# Fitting a nanobody to a cupin domain

The target, a cupin domain-containing protein from Alphaproteobacteria, posed a problem of mixed chemistry. Its site combined β-strands and loops, with aromatic and aliphatic side chains lying among acidic and basic ones. A binder had to cover oily surface while finding partners for the polar groups it shielded from water.

Target sequence: MVVASRSGAKLNMNIAALKEKLAADGFREIDVLEWEADRFNETHSHPYTARAYILSGTLTVDCGTEATTCGKGDEFTLEPNIPHTERAGPEGVKFVFGIKR

Starting nanobody: QVKLEESGGGLVQAGGSLRLSCAASERTFSNYAMAWFRQAPGAEREFVAVIRLNDGSTYYADSVKGRFTISRDNAKVTVYLQMNNLKREDTAVYFCAVNILGSLSPSEELYDYWGQGTQVTVSS

Folding the sequences together gives this model.
């Protein structure tokens, strides 16, 4: 199962369009979030699918055996109940985020 | 890991006030959101209020707007809930919770760490 993925094609960075895409795909709690430079979230998991579109900066998600770094224009999707860490890059990260059951 | 300890609950007469506190063990969470939820006997847990720690933005449940105020003291790593004009319907166990994403969400599923709760009882 893909734990975290980087889109091969860069997405349209229009926030309204990205929110509509998340909603059309069944995601909820859609919001635009910004994390400070080098923020590190220790290992955790959650019972929902998380999806994010990176608007600026970078986000690295490490699932133990693999780590994926996403930058501007990339999509990240994490399946439920996968233990992982998250780290914002040296310029922070801004992203559109949603969850799906 | 974030450990949360609530305090300030107790018995109060209707129309009275209480201030709840939630102290967090983790000092590096300036862009977390912290919230209060409550659960009355036999009911599902419901959202009360949330504050984003880095900018102080807040969001309140309609049932408590104008009566409750959520605030923060980042130096003490503590969030407060000032509850005024308390009503019998406010009787519940009040839980503090942390959303590491930092979204101002009423959905409990987005909250990663939870306290054990503190009882608030409003007598008529």
């Amino acid at each position: 199962m893909v734990v975290a993925s980087r889109s091969g094609a860069k997405l349209n960075m229009n926030i309204a369009a990205l929110k509509e895409k998340l909603a059309a795909d069944g995601f909820r709690e859609i919001d635009v979030l910004e994390w400070e430079a080098d923020r590190f979230n220790e290992t955790h998991s959650h019972p929902y699918t998380a999806r994010a579109y990176i608007l600026s900066g970078t986000l690295t998600v490490d699932c133990g055996t693999e780590a994926t770094t996403c930058g501007k224009g990339d999509e990240f999707t994490l399946e439920p109940n996968i233990p992982h860490t998250e780290r914002a890059g040296p310029e922070g990260v801004k992203f559109v985020f949603g969850i799906k059951r | 890991q974030v450990k949360l300890e609530e305090s300030g609950g107790g018995l109060v007469q209707a129309g009275g006030s209480l201030r709840l506190s939630c102290a967090a063990s983790e000092r590096t969470f300036s862009n977390y959101a912290m919230a209060w939820f409550r659960q009355a006997p036999g009911a599902e847990r419901e959202f009360v209020a949330v504050i984003r720690l880095n900018d102080g933005s807040t969001y309140y449940a309609d049932s408590v707007k104008g009566r409750f105020t959520i605030s923060r003291d980042n130096a003490k790593v503590t969030v407060y809930l000032q509850m005024n004009n308390l009503k019998r319907e406010d009787t519940a166990v009040y839980f503090c919770a942390v959303n590491i994403l930092g979204s101002l969400s009423p959905s409990e599923e987005l909250y990663d760490y939870w306290g054990q709760g503190t009882q608030v009882t409003v007598s008529s």

All structures and outcomes here were computed with a structural model, so they are plausible predictions that no experiment has checked.

Each round made substitutions in the best design so far, called the template, and was compared with it. Numbering is sequential along each chain and follows no antibody scheme. Target residues are always labelled as such, and all others belong to the nanobody.

## Round 1: Leu104 to Ile, Glu109 to Lys

Both positions lay in CDR3, the third binding loop. Leu104 grazed target Asp31, while Glu109 lay against target Ile99 and formed a salt bridge with target Arg101.

Computed binding went down, and the model could not place the nanobody reliably. Putting a positive charge where an acid had paired with arginine was the likelier cause, although the two substitutions were not separated.

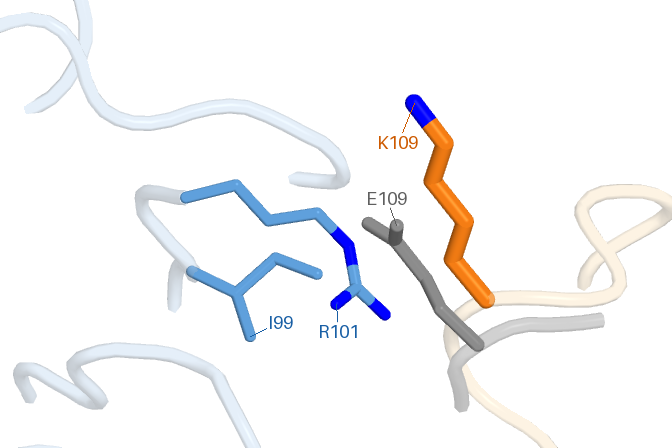
Glu109 to Lys beside target Ile99 and Arg101, with the old side chain gray, the new one orange and target residues blue. In every panel, a dashed line is a polar contact in that particular model; the text counts only contacts that most of the models share.

## Round 2: Leu101 to Met, Ser107 to Lys

In CDR3, Leu101 rested on target Trp35 and Phe97, and its backbone hydrogen-bonded to that tryptophan. Ser107 sat against target Glu29.

The pair was predicted to be damaging, and no dependable arrangement of the complex emerged. Flexible methionine may have fitted the aromatic patch less well, or lysine may have been repelled by nearby target Arg101.

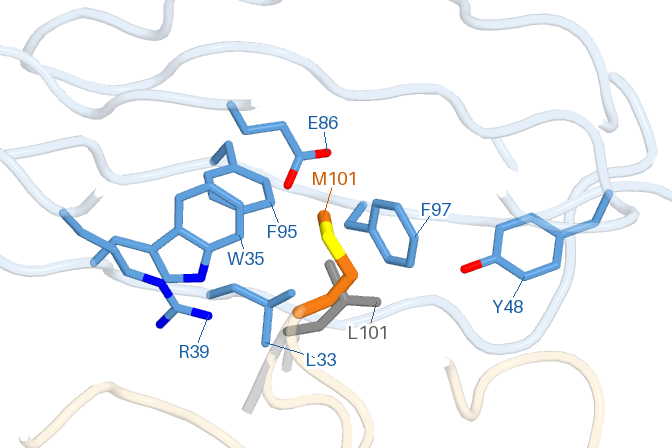
Leu101 to Met among target Leu33, Trp35, Phe95 and Phe97.

## Round 3: Ser105 to Pro

Ser105, in CDR3, made a hydrogen bond to target Glu29.

Proline was predicted to be tolerated, with essentially no change, so the template stayed. The ring leaned on target Glu29 and Asp31, and this close fit perhaps made up for the lost hydrogen bond.

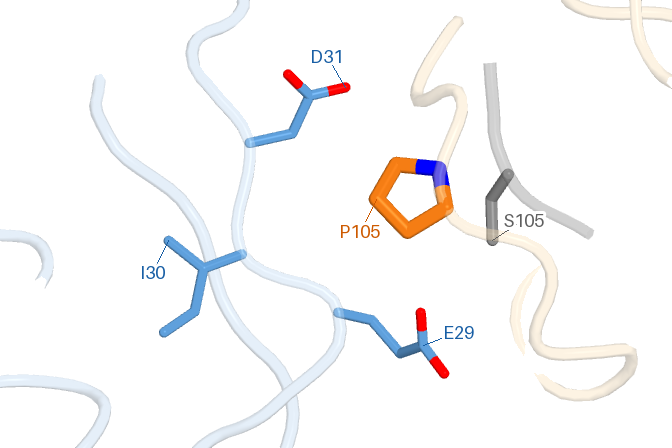
Ser105 to Pro near target Glu29 and Asp31.

## Round 4: Ser105 to Tyr, Pro106 to Met

These CDR3 neighbours both faced target Glu29, the serine through its hydrogen bond and the proline through a glancing contact.

With both replaced, computed binding went down and the binding position became uncertain. Tyrosine may have been too bulky, or removing proline may have loosened the loop.

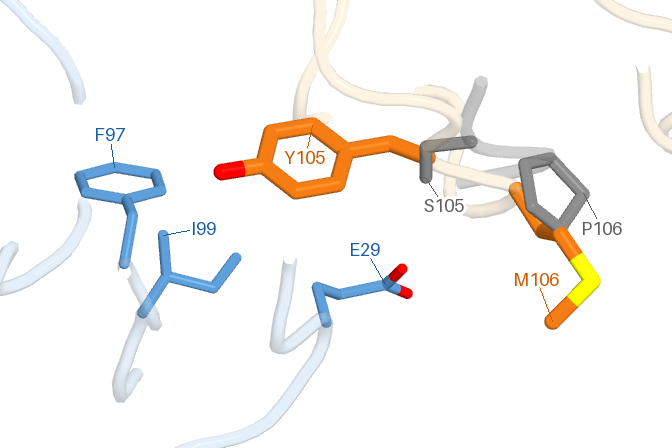
Ser105 to Tyr and Pro106 to Met, with target Glu29, Phe97 and Ile99.

## Round 5: Ser103 to Tyr, Leu104 to Tyr

In the middle of CDR3, Ser103 brushed target Asp31 and Leu33, and Leu104 just reached the same aspartate.

The two tyrosines were predicted to be severely damaging. No trustworthy complex was available to inspect, but this stretch probably ran too close to the target strand to accept two large rings. A light contact need not mean spare room.

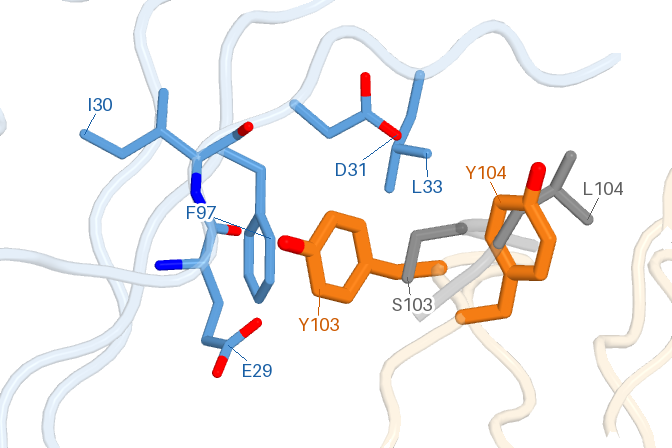
Ser103 to Tyr and Leu104 to Tyr near target Asp31 and Leu33.

## Round 6: Tyr32 to His, Leu104 to Val

Tyr32, in CDR1, lay against target Arg39. Leu104, in CDR3, had only its faint contact with target Asp31.

Computed binding held about level, and neither substitution was kept. Histidine hydrogen-bonded to the arginine, apparently an even trade for the tyrosine's packing, while valine stayed as marginal as leucine had been.

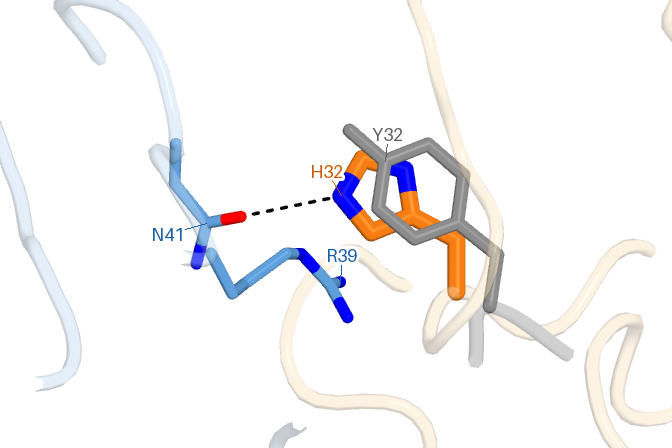
Tyr32 to His beside target Arg39 and Asn41.

## Round 7: Leu101 to Ile, Pro106 to Thr

Leu101 held CDR3 against target Trp35 and Phe97, whereas Pro106 scarcely met target Glu29.

Computed binding went up, and this design became the template. Ile101 kept the backbone hydrogen bond to target Trp35 and packed against target Leu33 and Phe97, while Thr106 remained peripheral. Isoleucine's branched shape may have suited the hydrophobic patch, though threonine could equally have helped through the loop's conformation.

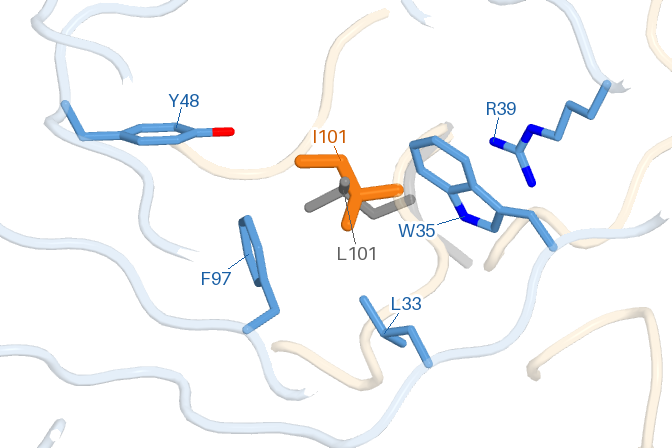
Leu101 to Ile among target Leu33, Trp35 and Phe97.

## Round 8: Gly102 to Trp

Gly102 followed Ile101 in CDR3 and made slight contact with target Leu33.

Computed binding went down steeply, leaving no convincing placement of the nanobody. Glycine lets a backbone approach closely and bend in unusual ways, and tryptophan probably interfered with one or both.

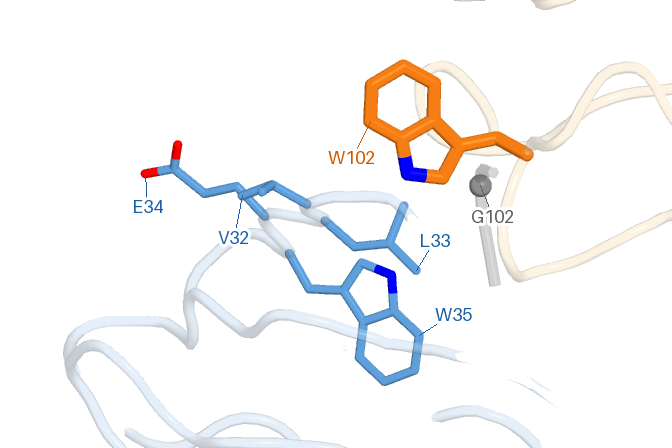
Gly102 to Trp alongside the target strand from Val32 to Trp35.

## Round 9: Glu109 to Asp

In this template, Glu109 of CDR3 formed salt bridges with target Arg28 and Arg101 and packed against target Ile99 and Arg101.

The shorter acid was predicted to be advantageous and was carried forward. Asp109 retained only the salt bridge to target Arg101, so the contacts did not explain the gain. One possibility is that a less flexible side chain cost less to hold in place.

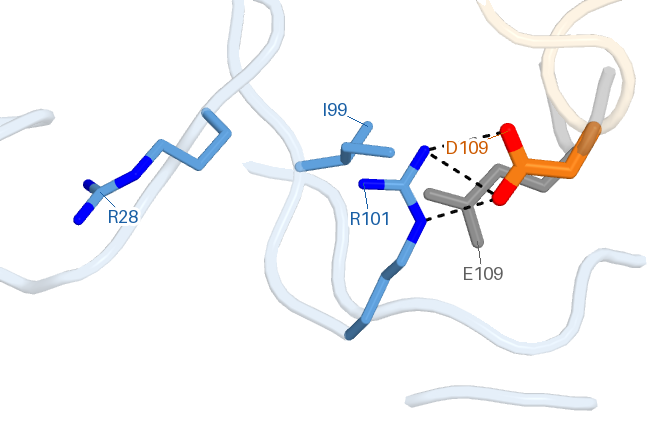
Glu109 to Asp with target Arg28, Ile99 and Arg101.

## Round 10: Ser107 to Leu

Ser107, in CDR3, now donated a hydrogen bond to target Glu29.

Leucine was predicted to be damaging. It still touched the glutamate but could not hydrogen-bond to it, and Leu110 lost contact with that residue, although Asp109 gained packing on target Pro47 and Arg101. Together with the lysine in round 2, this suggested a position suited to a small polar group.

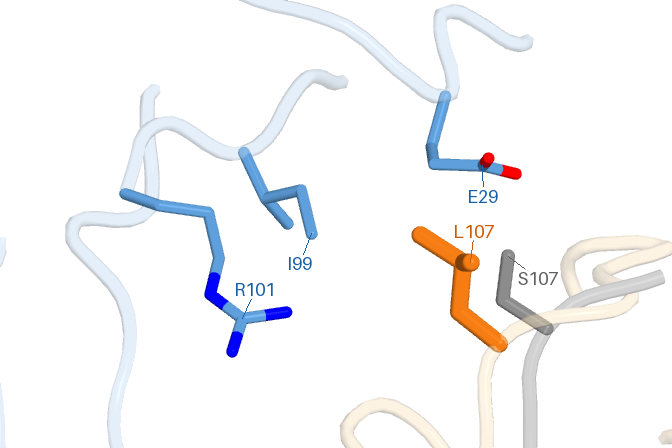
Ser107 to Leu near target Glu29, Ile99 and Arg101.

## Round 11: Gly102 to Ser

The CDR3 glycine lay just within reach of target Asp31 and Leu33.

Even this small addition sent computed binding down. Serine skimmed target Leu33, Trp35 and Arg39, and contacts shifted elsewhere. New ones included a hydrogen bond from Tyr113 to target Glu42, but CDR1 lost its hydrogen bonds to target Glu34 and Glu36. As with tryptophan, a side chain here seemed to disturb how the nanobody sat.

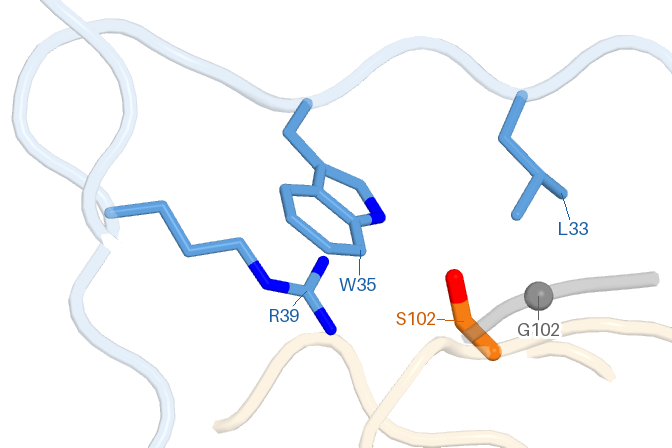
Gly102 to Ser near target Leu33, Trp35 and Arg39.

## Round 12: Arg52 to Leu

Arg52 reached out from CDR2 to form a salt bridge with target Asp31.

The substitution was predicted to be highly damaging. Leucine made no lasting contact with the target, and Ser107 lost its hydrogen bond to target Glu29. The arginine had probably anchored the nanobody to this acidic stretch, which a shorter, uncharged side chain could not do.

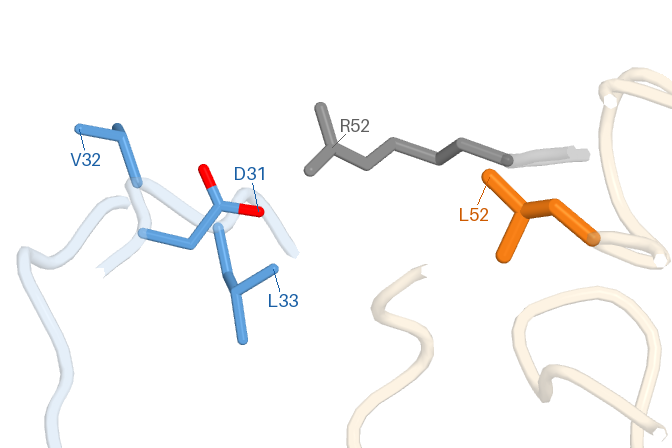
Arg52 to Leu opposite target Asp31, Val32 and Leu33.

## Round 13: Phe29 to Asn, Tyr32 to Glu

Of these two CDR1 aromatics, Phe29 lightly touched target Glu36 and Tyr32 rested on target Arg39.

Computed binding went down sharply. Yet Asn29 met target Arg39 and hydrogen-bonded to target Asn41, and Glu32 formed a salt bridge with the arginine. These contacts did not account for the loss. Phenylalanine at this position often supports CDR1 from within, so its removal may have reshaped the loop.

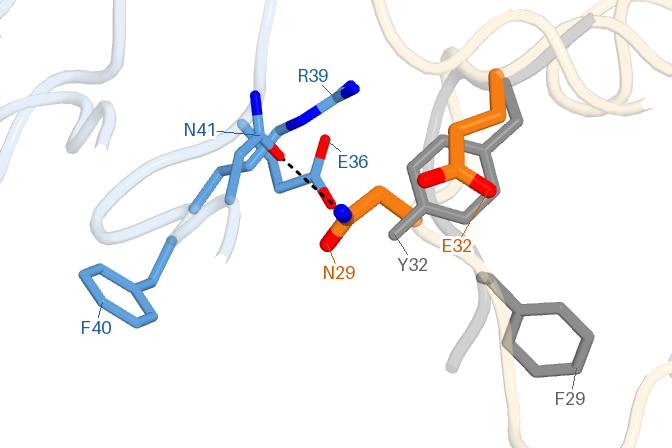
Phe29 to Asn and Tyr32 to Glu near target Glu36, Arg39 and Asn41, with the old binder laid onto the new pose.

## Round 14: Arg52 to Lys, Ile101 to Pro

Arg52 in CDR2 paired with target Asp31. Ile101 in CDR3 contacted target Phe97 and bonded through its backbone to target Trp35.

A large drop in computed binding followed. Proline preserved both contacts, but lysine, despite its charge, hardly reached the aspartate. In line with round 12, this pointed to arginine's length and forked tip, though proline may also have strained the loop.

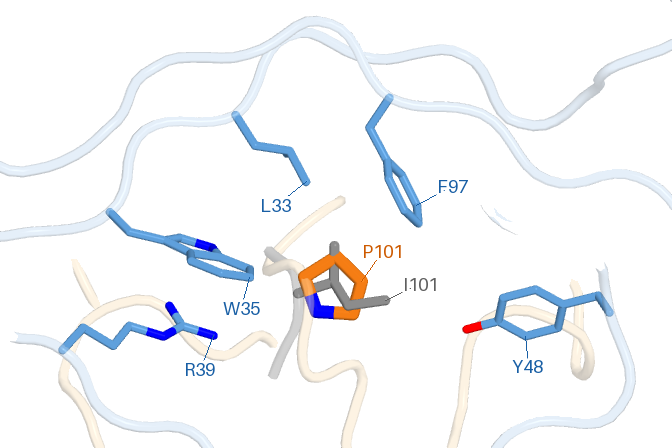
Ile101 to Pro among target Leu33, Trp35 and Phe97.

## Round 15: Asn31 to His, Leu110 to Val

Asn31, in CDR1, hydrogen-bonded to the backbone of target Glu34. Leu110, in CDR3, lay against target Glu29, Tyr48 and Ile99.

Together the substitutions were predicted to be advantageous, and both entered the template. His31 packed against target Trp35 and Arg39 and hydrogen-bonded to target Asn41, while Val110 kept only target Tyr48. Asn54 took over the bond to target Glu34, and the Ile100 backbone switched from target Arg39 to Asn41. A ring that both packs and hydrogen-bonds plausibly suited this mixed surface, but the smaller valine may have contributed too.

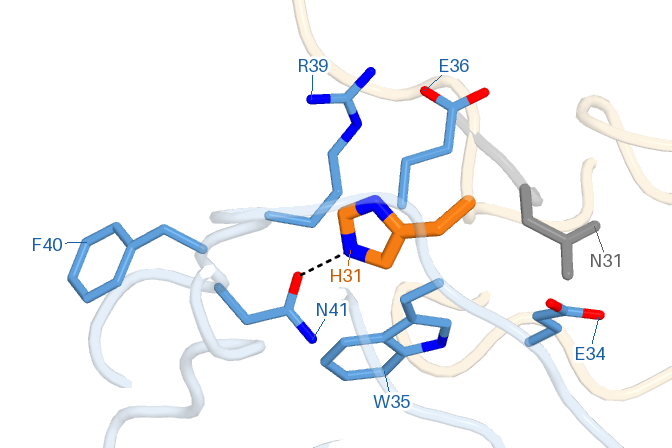
Asn31 to His with target Glu34, Trp35, Arg39 and Asn41.

## Round 16: Tyr32 to Arg, Ser105 to Tyr

Tyr32 in CDR1 now only brushed target Asn41, and Ser105 in CDR3 still hydrogen-bonded to target Glu29.

This combination was predicted to be strongly damaging. Arg32 bonded to target Asn41 but put its positive charge beside target Arg39, and His31 lost its contacts with both. Tyr105 exchanged the serine's hydrogen bond for packing on target Glu29 and Phe97. Charge repulsion, displacement of the histidine and tyrosine's bulk could each have played a part.

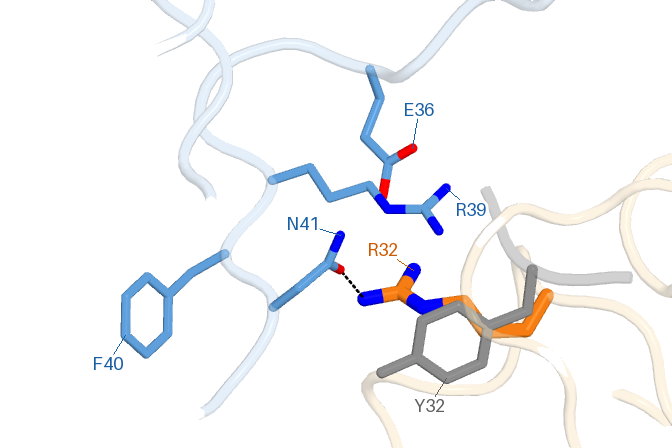
Tyr32 to Arg near target Glu36, Arg39 and Asn41.

## What this target wants from a binder

The best design came from round 15. It carried Asn31 to His, Leu101 to Ile, Pro106 to Thr, Glu109 to Asp and Leu110 to Val. Its computed binding was far above that of the starting nanobody, and its interface was modelled with confidence.

Final nanobody: QVKLEESGGGLVQAGGSLRLSCAASERTFSHYAMAWFRQAPGAEREFVAVIRLNDGSTYYADSVKGRFTISRDNAKVTVYLQMNNLKREDTAVYFCAVNIIGSLSTSEDVYDYWGQGTQVTVSS

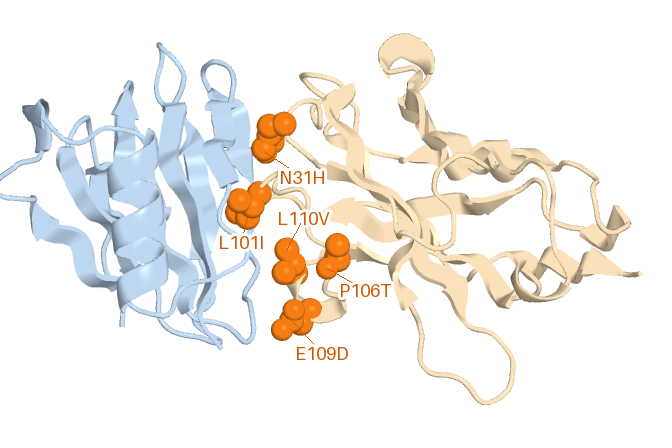
The whole final complex, with the target pale blue, the nanobody pale orange and side chains that differ from the start as orange spheres.

The predictions favored a hydrophobic centre, with Ile101 against target Trp35, Phe95 and Phe97, and Ile100 against target Asn41 and His44. Around it they favored two well-matched charge pairs, Arg52 with target Asp31 and the short acid Asp109 with target Arg101. Position 102 did best as glycine, and position 107 as a small hydrogen-bonding serine facing target Glu29. Position 105 accepted serine or proline. His31 on target Trp35 and Arg39 and Val110 on target Tyr48 were favored as a pair, as were Ile101 and Thr106.

The clearest predicted things to avoid were losing Arg52, adding a side chain at 102 and putting a bulky hydrophobe at 107. Paired substitutions also cautioned against tyrosines at 103 to 105, lysine at 107 or 109, a charge at 32 and removal of Phe29. Throughout, the model favored modest changes of shape that kept the charge pairs intact, and an added contact was no guarantee of better predicted binding.